# Side-chain swaps in an antibody Fv designed against prefoldin subunit 1

The target was subunit 1 of the co-chaperone prefoldin, from Galdieria. The site was a helical surface bearing charged, polar and hydrophobic side chains.

Target sequence: MEETVGQLRKEDLQRLYELQRHIYTLASQIESLEREKRIKEITLQQLQASTHHKPTVYQSVGRLFVLEDYDTLISSLNKEMEILGEQIRTKQKLKSQFEAKWESSRLTSVPKT

Starting antibody Fv: VH: EVQLVESGGGLVKPGGSLKLSCTASGFTFSDYDMSWVRQTPEKRLEWVAFISAGGALTYYPDTVKGRFTISRDNAENTLYLQMSSLKSEDTAIYYCAREEDNSFDYWGLGTTLTVSS VL: DIQMTQSPSSLSASLGGRVTITCKASQDILDIVAWYQHKPGKGPRLLIHYDFTLQPGIPSRFSGSGSGRDYSFSISNLEPEDVATYYCLQNYYGPSFGAGTKLELK

A model of the two together, with the target as the first chain:
């Protein structure tokens, strides 16, 4: 009886540890994705500010070529930020599910007085 | 009431193409991730495509990657599956499925694709 | 990809009886398993989603359990409407289904 209860507690604690590892991994992945998205946001702001201040510099040397690269670059940055946003949302959803399971398992694994 | 209605199935020769549609009603379509799942003649269920609520993120199993393209039009509440380079093993009933809590909580009735000479 | 090995492939049982279907995952799926009922001419019906939670409107005679790689689904007090094919789904490592279990009544 006592040995069976001890084994159940040990298995419950191991499961909680595994959940915590997965929660931590997801949190780390989310932070990395959020940083990548912020870098792209800053890059977009810098491109828009630079090009806005110097439109005439591109007229005589290759303005049409630069404008096509600019539009393509802006579109690519926006699309990449959308992908990152949806990746973050998907991982946050999974992380929340693991957090809920961790909390539920923690409460049922600890004896109450 | 949640409703998903698939259409566009039919008979196609190997190497051919076909586009399936799924019209959604009874829920805010743009809030939900969506998938296509098929049932083979052997009664196996196979997931074939995923698209995120906003449409920016898509995933496919290796069996269809490069041949199938999932898309959505959130303004028209419609999900699509463009299939090309069709093979006989793509013969199946194709279901539109809504994702919730790591599962497919609502499915349509399916539309049948037959790939045959 | 994760394989879900479902057994048995078919099953025959009496009204009012109890049946159990198992799915074994090729690796730990952290209880992210769902169970479906499928009848010809209809779409699959979600019965139980992750953490063994019954969908709203599903009778309590349906139940799920398991951990790690080993999962079970049971129907007690079998009724005629339970004649169907049943599937497990894991969706922790991208969705994959078990091969199905066809349930018939004697």
């Amino acid at each position: 009886m006592e040995e069976t209860v001890g084994q159940l507690r040990k298995e419950d604690l191991q499961r909680l540890y595994e959940l915590q590892r997965h929660i931590y991994t997801l949190a780390s992945q989310i932070e990395s994705l959020e940083r990548e998205k912020r870098i792209k946001e800053i890059t977009l702001q810098q491109l828009q500010a630079s090009t806005h201040h110097k439109p005439t510099v591109y007229q005589s040397v290759g303005r049409l070529f630069v404008l096509e690269d600019y539009d393509t670059l802006i579109s690519s940055l926006n699309k990449e930020m959308e992908i990152l946003g949806e990746q973050i949302r998907t991982k946050q959803k999974l992380k929340s599910q693991f957090e809920a399971k961790w909390e539920s398992s923690r409460l049922t694994s600890v004896p109450k007085t | 009431e949640v409703q998903l209605v698939e259409s566009g199935g039919g008979l196609v020769k190997p190497g051919g193409s076909l586009k399936l549609s799924c019209t959604a009603s009874g829920f805010t379509f743009s809030d939900y991730d969506m998938s296509w799942v098929r049932q083979t003649p052997e009664k196996r269920l196979e997931w074939v495509a995923f698209i995120s609520a906003g449409g920016a993120l898509t995933y496919y199993p290796d069996t269809v990657k490069g041949r199938f393209t999932i898309s959505r039009d959130n303004a028209e509440n419609t999900l699509y599956l463009q299939m090309s380079s069709l093979k006989s093993e793509d013969t199946a009933i194709y279901y539109c499925a809504r994702e919730e809590d790591n599962s497919f909580d609502y499915w349509g009735l399916g539309t049948t694709l037959t790939v045959s000479s | 990809d994760i394989q879900m090995t479902q057994s048995p492939s078919s099953l025959s049982a009496s009204l009012g009886g109890r049946v159990t279907i198992t799915c074994k995952a090729s690796q730990d799926i952290l209880d992210i398993v769902a169970w479906y009922q499928h009848k010809p001419g209809k779409g699959p019906r979600l019965l139980i989603h992750y953490d063994f939670t019954l969908q709203p409107g599903i009778p309590s005679r349906f139940s799920g359990s398991g951990s790690g790689r080993d999962y079970s689904f049971s129907i007690s007090n079998l009724e005629p409407e339970d004649v169907a094919t049943y599937y497990c789904l894991q969706n922790y490592y991208g969705p994959s289904f078990g091969a199905g279990t066809k349930l018939e009544l004697k």

Every structure and binding effect described here was a computational prediction, not a measurement. Residues were numbered sequentially along each chain. Each mutant was made from and compared with the reference, the best design up to that point.

## 1. Heavy-chain L57I / light-chain D51E

Heavy-chain Leu57, in CDR-H2, lay against target Glu86 and Gln87, while light-chain Asp51, in CDR-L2, formed a salt bridge with target Lys101. Swapping them for isoleucine and glutamate was computed to be strongly unfavorable. The mutant had no reliable pose. Both swaps preserved chemical character, so side-chain shape or length probably mattered at one position or both.

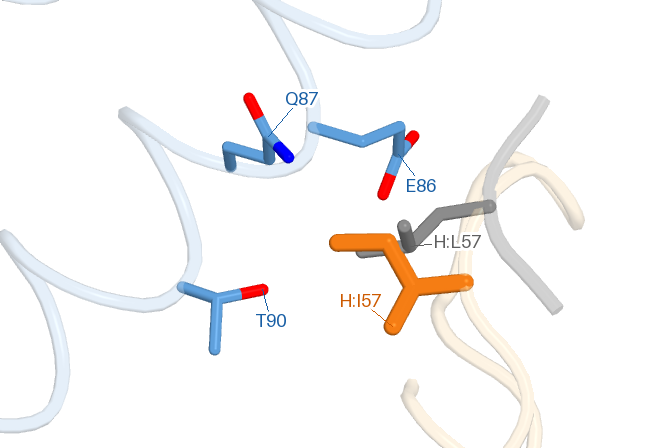
Heavy-chain L57I, with the old side chain in gray, the new one in orange and target Glu86, Gln87 and Thr90 in blue. The close-ups each come from a single predicted structure, whose polar contacts are dashed; the text goes by what most predictions agree on, which may be fewer bonds.

## 2. Heavy-chain S52K / light-chain L30H

In CDR-H2, heavy-chain Ser52 touched and hydrogen-bonded to target Glu86; in CDR-L1, light-chain Leu30 rested on target His22 and Phe98. The pair of swaps was computed to be highly unfavorable, and the Fv could not be placed with confidence. Lysine may have been too long despite its complementary charge, or histidine too polar for the aromatic patch.

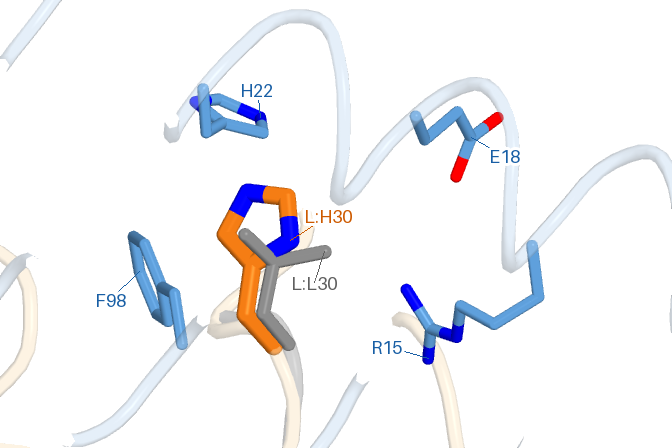
Light-chain L30H laid onto the reference pose, with target Arg15, Glu18, His22 and Phe98.

## 3. Light-chain I32K

Lysine replaced light-chain Ile32, a CDR-L1 residue in contact with target Phe98. This swap alone was computed to be strongly unfavorable. No dependable pose emerged, plausibly because a charge is costly to bury against a nonpolar ring, particularly near the target's basic residues.

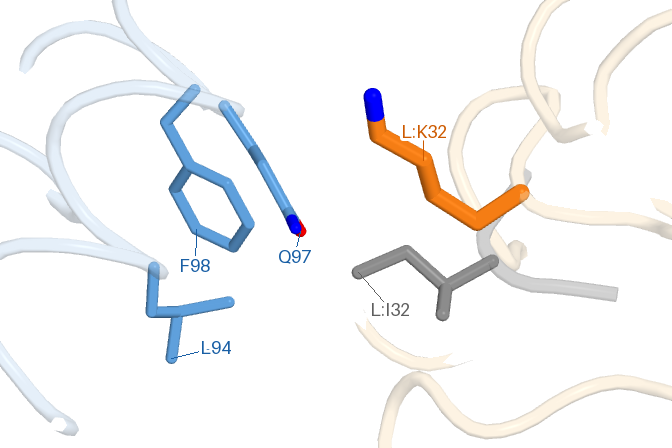
Light-chain I32K beside target Leu94, Gln97 and Phe98.

## 4. Light-chain D51Q

Light-chain Asp51, the salt-bridge partner of target Lys101, became glutamine. The mutant was computed to be unfavorable, and its pose was uncertain. A neutral amide cannot form the ion pair, which was a likely cause. Added length may also have mattered, since the glutamate in mutant 1 shared it.

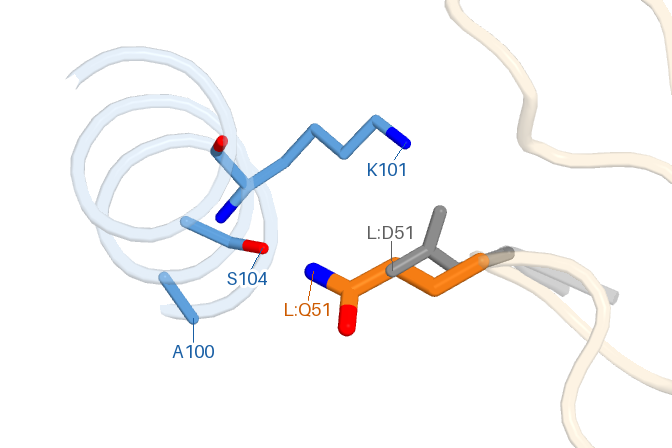
Light-chain D51Q with target Ala100, Lys101 and Ser104.

## 5. Heavy-chain D101N

Heavy-chain Asp101, in CDR-H3, only grazed target Gln97. Its swap to asparagine was computed to be about neutral, and the starting design remained the reference. Asparagine made the same marginal contact, suggesting that the charge contributed little here.

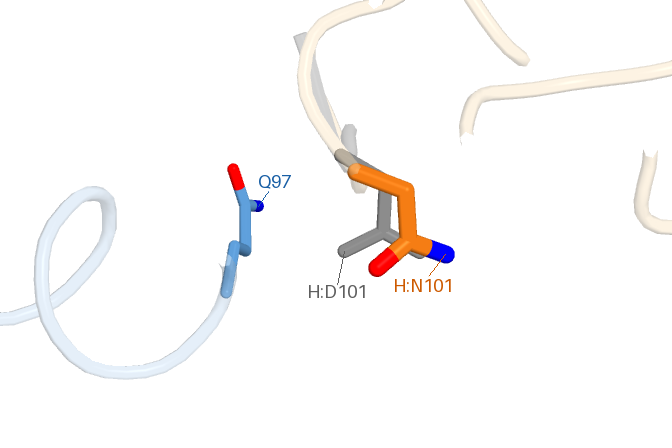
Heavy-chain D101N next to target Gln97.

## 6. Heavy-chain S52Y/N102L

Heavy-chain Ser52 hydrogen-bonded to target Glu86, and heavy-chain Asn102, in CDR-H3, to target Gln97. Introducing tyrosine and leucine was computed to be very unfavorable. The complex had no well-defined arrangement. Tyrosine may have crowded the helix, as lysine may have in mutant 2, and leucine's side chain could not hydrogen-bond, but the two effects were not separated.

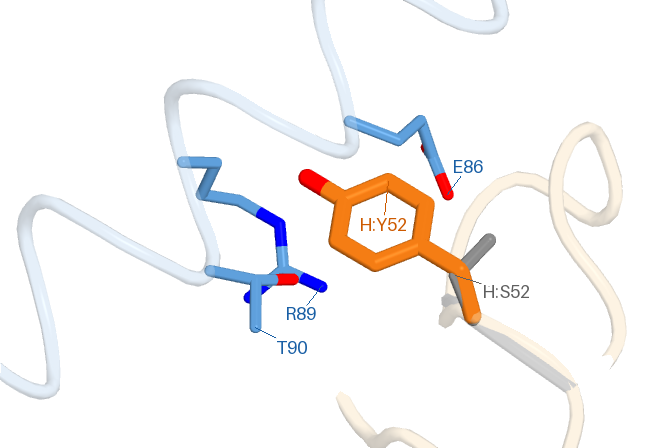
Heavy-chain S52Y superimposed on the reference pose, with target Glu86, Arg89 and Thr90.

## 7. Heavy-chain N102S

Serine replaced heavy-chain Asn102, the hydrogen-bond partner of target Gln97. The swap was computed to be favorable, and the mutant became the reference. Serine also bonded to Gln97, so the contact alone did not explain the gain. A smaller polar side chain may have made that bond with less crowding.

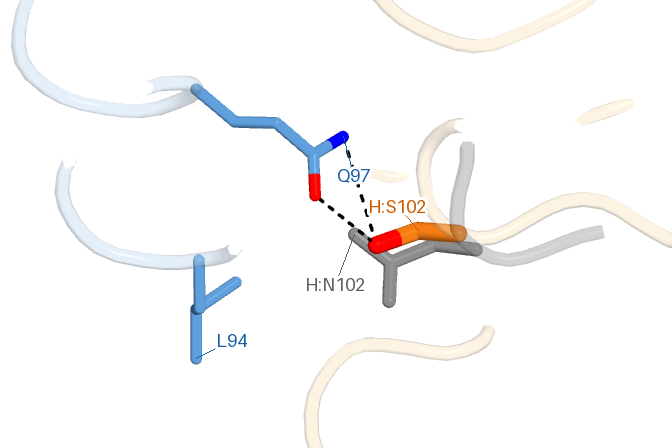
Heavy-chain N102S with target Leu94 and Gln97.

## 8. Heavy-chain D101N / light-chain L30M

In the new reference, heavy-chain Asp101 made a backbone hydrogen bond with target Gln97, and light-chain Leu30 still lay on target His22 and Phe98. Together, the swaps to asparagine and methionine were computed to be favorable, and both were carried forward.

Heavy-chain Asn101 only brushed Gln97, whereas light-chain Met30 kept leucine's contacts and also reached target Arg15 and Leu19. Broader packing by this long, flexible, nonpolar side chain was the likelier source of the gain. D101N alone had been neutral, although that comparison preceded N102S.

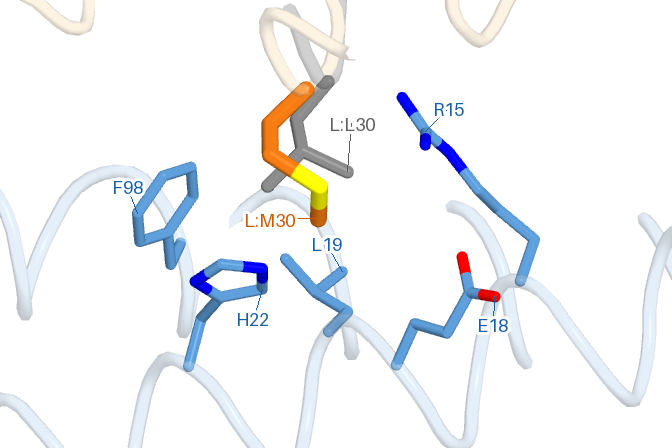
Light-chain L30M among target Arg15, Glu18, Leu19, His22 and Phe98.

## 9. Heavy-chain Y59G / light-chain D31S

Heavy-chain Tyr59, in CDR-H2, made glancing contact with target Gln87. Light-chain Asp31, in CDR-L1, formed salt bridges with target Arg15 and Lys101 and also leaned on the latter. Their replacement by glycine and serine was computed to be strongly unfavorable, and no trustworthy pose resulted. The loss of charge pairing was a plausible cause, although glycine could also have loosened CDR-H2.

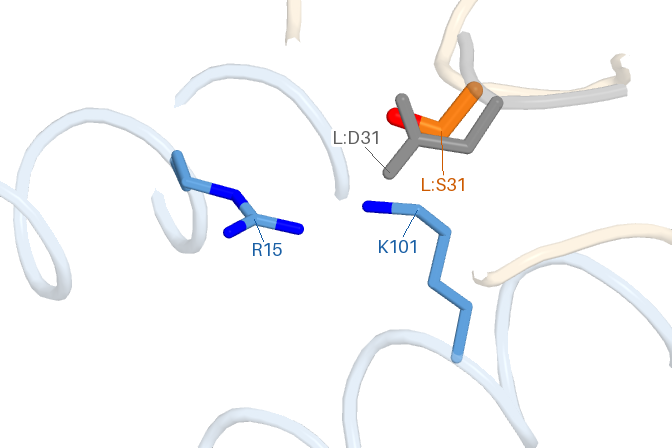
Light-chain D31S with target Arg15 and Lys101.

## 10. Light-chain D31E/Y93N

Light-chain Asp31, paired with target Arg15 and Lys101, became glutamate, while light-chain Tyr93, a CDR-L3 residue without persistent target contact, became asparagine. This combination was computed to be favorable and became the reference.

Glu31 kept the salt bridges but no longer packed against Lys101, and Asn93 did not engage the target. Light-chain Tyr92 also lost its contact with target Phe98. These changes did not explain the gain, and neither swap could be credited alone, though the result was consistent with a preference for an acid at position 31.

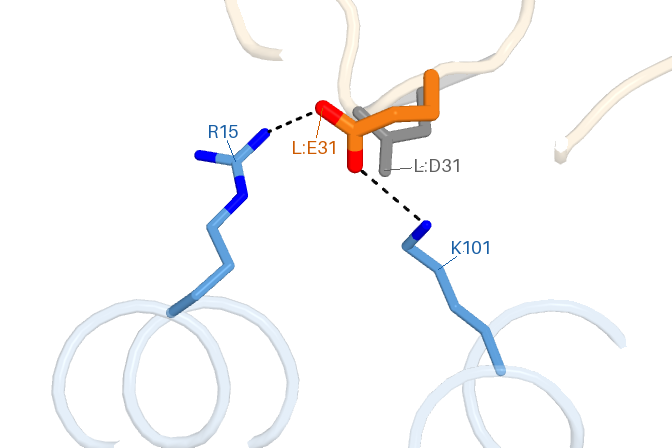
Light-chain D31E with target Arg15 and Lys101.

## 11. Heavy-chain S103A

Heavy-chain Ser103, in CDR-H3, had no lasting contact with the target. Alanine there was computed to make little difference and was not retained. It made no stable contact either, so the hydroxyl appeared dispensable.

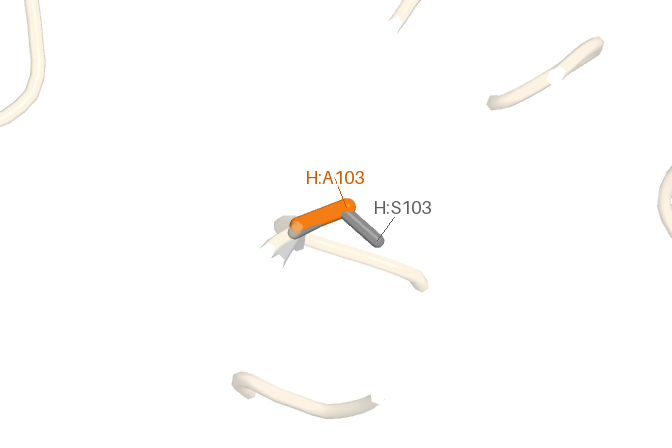
Heavy-chain S103A, with no target residue near enough to draw.

## 12. Heavy-chain A53G/L57W

Within CDR-H2, heavy-chain Ala53 skimmed target Glu86 and Arg89, and heavy-chain Leu57 sat against target Glu86 and Gln87. The glycine and tryptophan mutant was computed to be highly unfavorable.

Gly53 had no consistent target contact, and Trp57 lay on target Gln87 and Thr90. Heavy-chain Asp31 lost its backbone hydrogen bond to target Arg89, and heavy-chain Asp33 its salt bridges to target Arg89 and Lys93, while light-chain Met30 gained a backbone hydrogen bond to target Lys101. The bulky ring, a more flexible loop or both may have shifted CDR-H1 away from its basic partners.

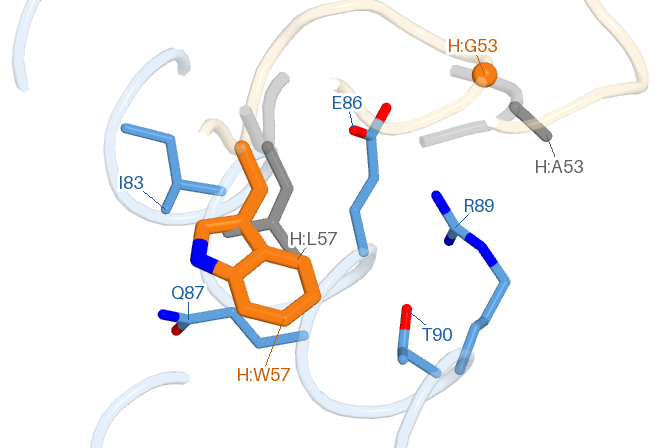
Heavy-chain A53G/L57W with target Ile83, Glu86, Gln87, Arg89 and Thr90.

## 13. Light-chain V33I

Isoleucine replaced light-chain Val33, a CDR-L1 residue lacking any sustained target contact. The effect was computed to be roughly neutral, leaving the reference unchanged. Isoleucine also stayed out of the interface, and its extra carbon was apparently accommodated.

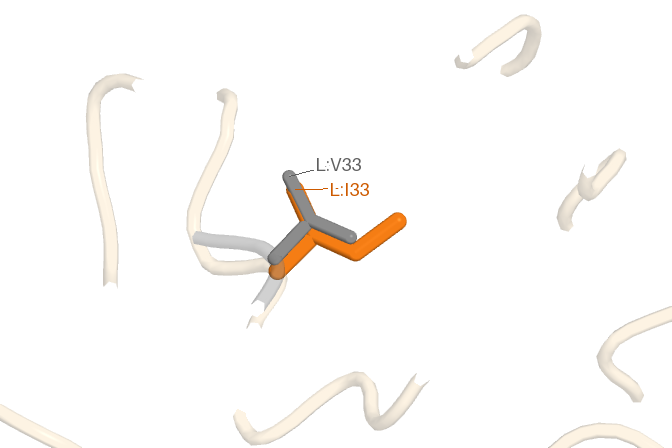
Light-chain V33I, with no target residue within drawing range.

## 14. Heavy-chain N101L

Heavy-chain Asn101, which lightly touched target Gln97, became leucine. The swap was computed to be strongly unfavorable. Leucine packed against Gln97, but heavy-chain Asp31 lost its backbone hydrogen bond to target Arg89. Target Arg15 also lost its salt bridge with light-chain Asp28 and its packing with light-chain Met30. Since aspartate and asparagine were both tolerated here, the new nonpolar contact may have tilted the Fv at the expense of interactions elsewhere.

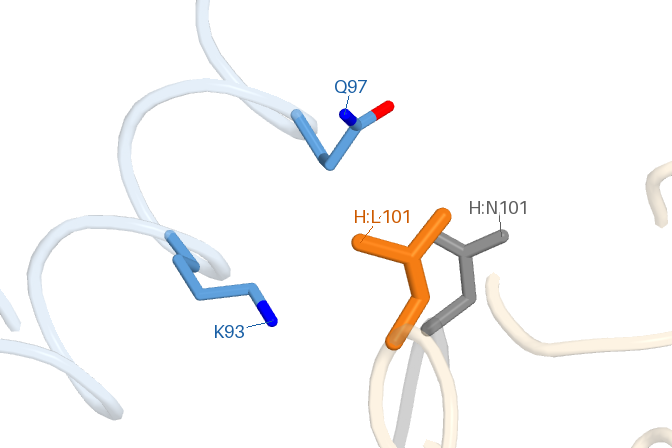
Heavy-chain N101L, with the old binder laid onto the new pose beside target Lys93 and Gln97.

## 15. Light-chain Q55H

Light-chain Gln55, in CDR-L2, made no regular contact with the target. Swapping it for histidine was computed to be essentially neutral, and the reference stood. Histidine likewise found no target partner, which probably accounted for the indifference.

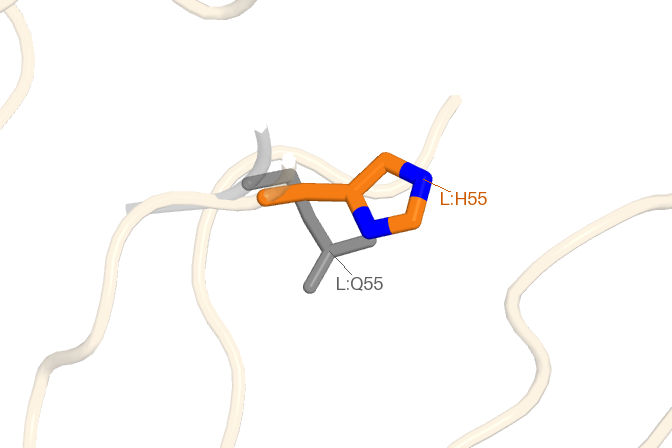
Light-chain Q55H, with no target residue close enough to show.

## The final design and the target's preferences

The best design was mutant 10, which carried heavy-chain D101N/N102S and light-chain L30M/D31E/Y93N. Relative to the start, it was computed to be strongly favorable, and its interface was predicted with confidence.

Final Fv: VH: EVQLVESGGGLVKPGGSLKLSCTASGFTFSDYDMSWVRQTPEKRLEWVAFISAGGALTYYPDTVKGRFTISRDNAENTLYLQMSSLKSEDTAIYYCAREENSSFDYWGLGTTLTVSS VL: DIQMTQSPSSLSASLGGRVTITCKASQDIMEIVAWYQHKPGKGPRLLIHYDFTLQPGIPSRFSGSGSGRDYSFSISNLEPEDVATYYCLQNYNGPSFGAGTKLELK

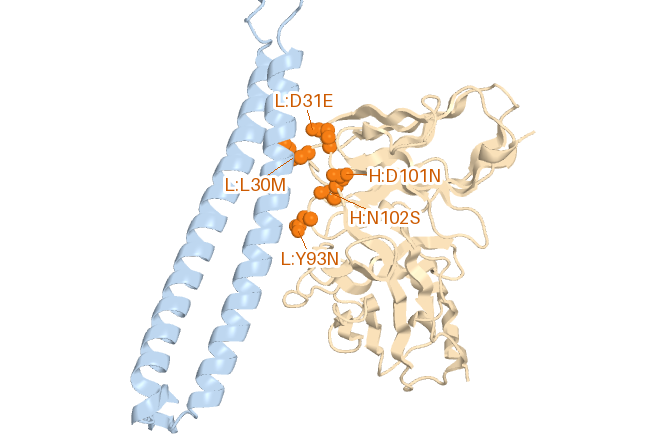
The whole final complex, with the target in pale blue, the binder in pale orange and side chains that differ from the start as orange spheres.

The predictions favored acidic side chains opposite the target's basic residues. Light-chain Asp28 and Glu31 paired with target Arg15, light-chain Glu31 and Asp51 with target Lys101, and heavy-chain Asp33 with target Arg89 and Lys93. Of these, only Asp51 was swapped in isolation. They also favored nonpolar packing around target His22 and Phe98, supplied by light-chain Met30 and Ile32, with light-chain Tyr92 hydrogen-bonding to His22.

Along target Glu82 to Gln87, the favored designs kept a compact CDR-H2, with small heavy-chain Ser52, Gly54 and Ala56 beside Leu57. At target Gln97, the predictions preferred a small hydrogen-bonding residue at heavy-chain position 102 and a polar one at 101, alongside packing from light-chain Tyr50.

The clearest things to avoid were lysine at light-chain position 32, glutamine in place of light-chain Asp51, and leucine at heavy-chain position 101. Paired swaps argued less directly against bulk at heavy-chain positions 52 and 57 and against removing the acid at light-chain position 31. Mild single swaps outside the contact surface left predicted binding about the same.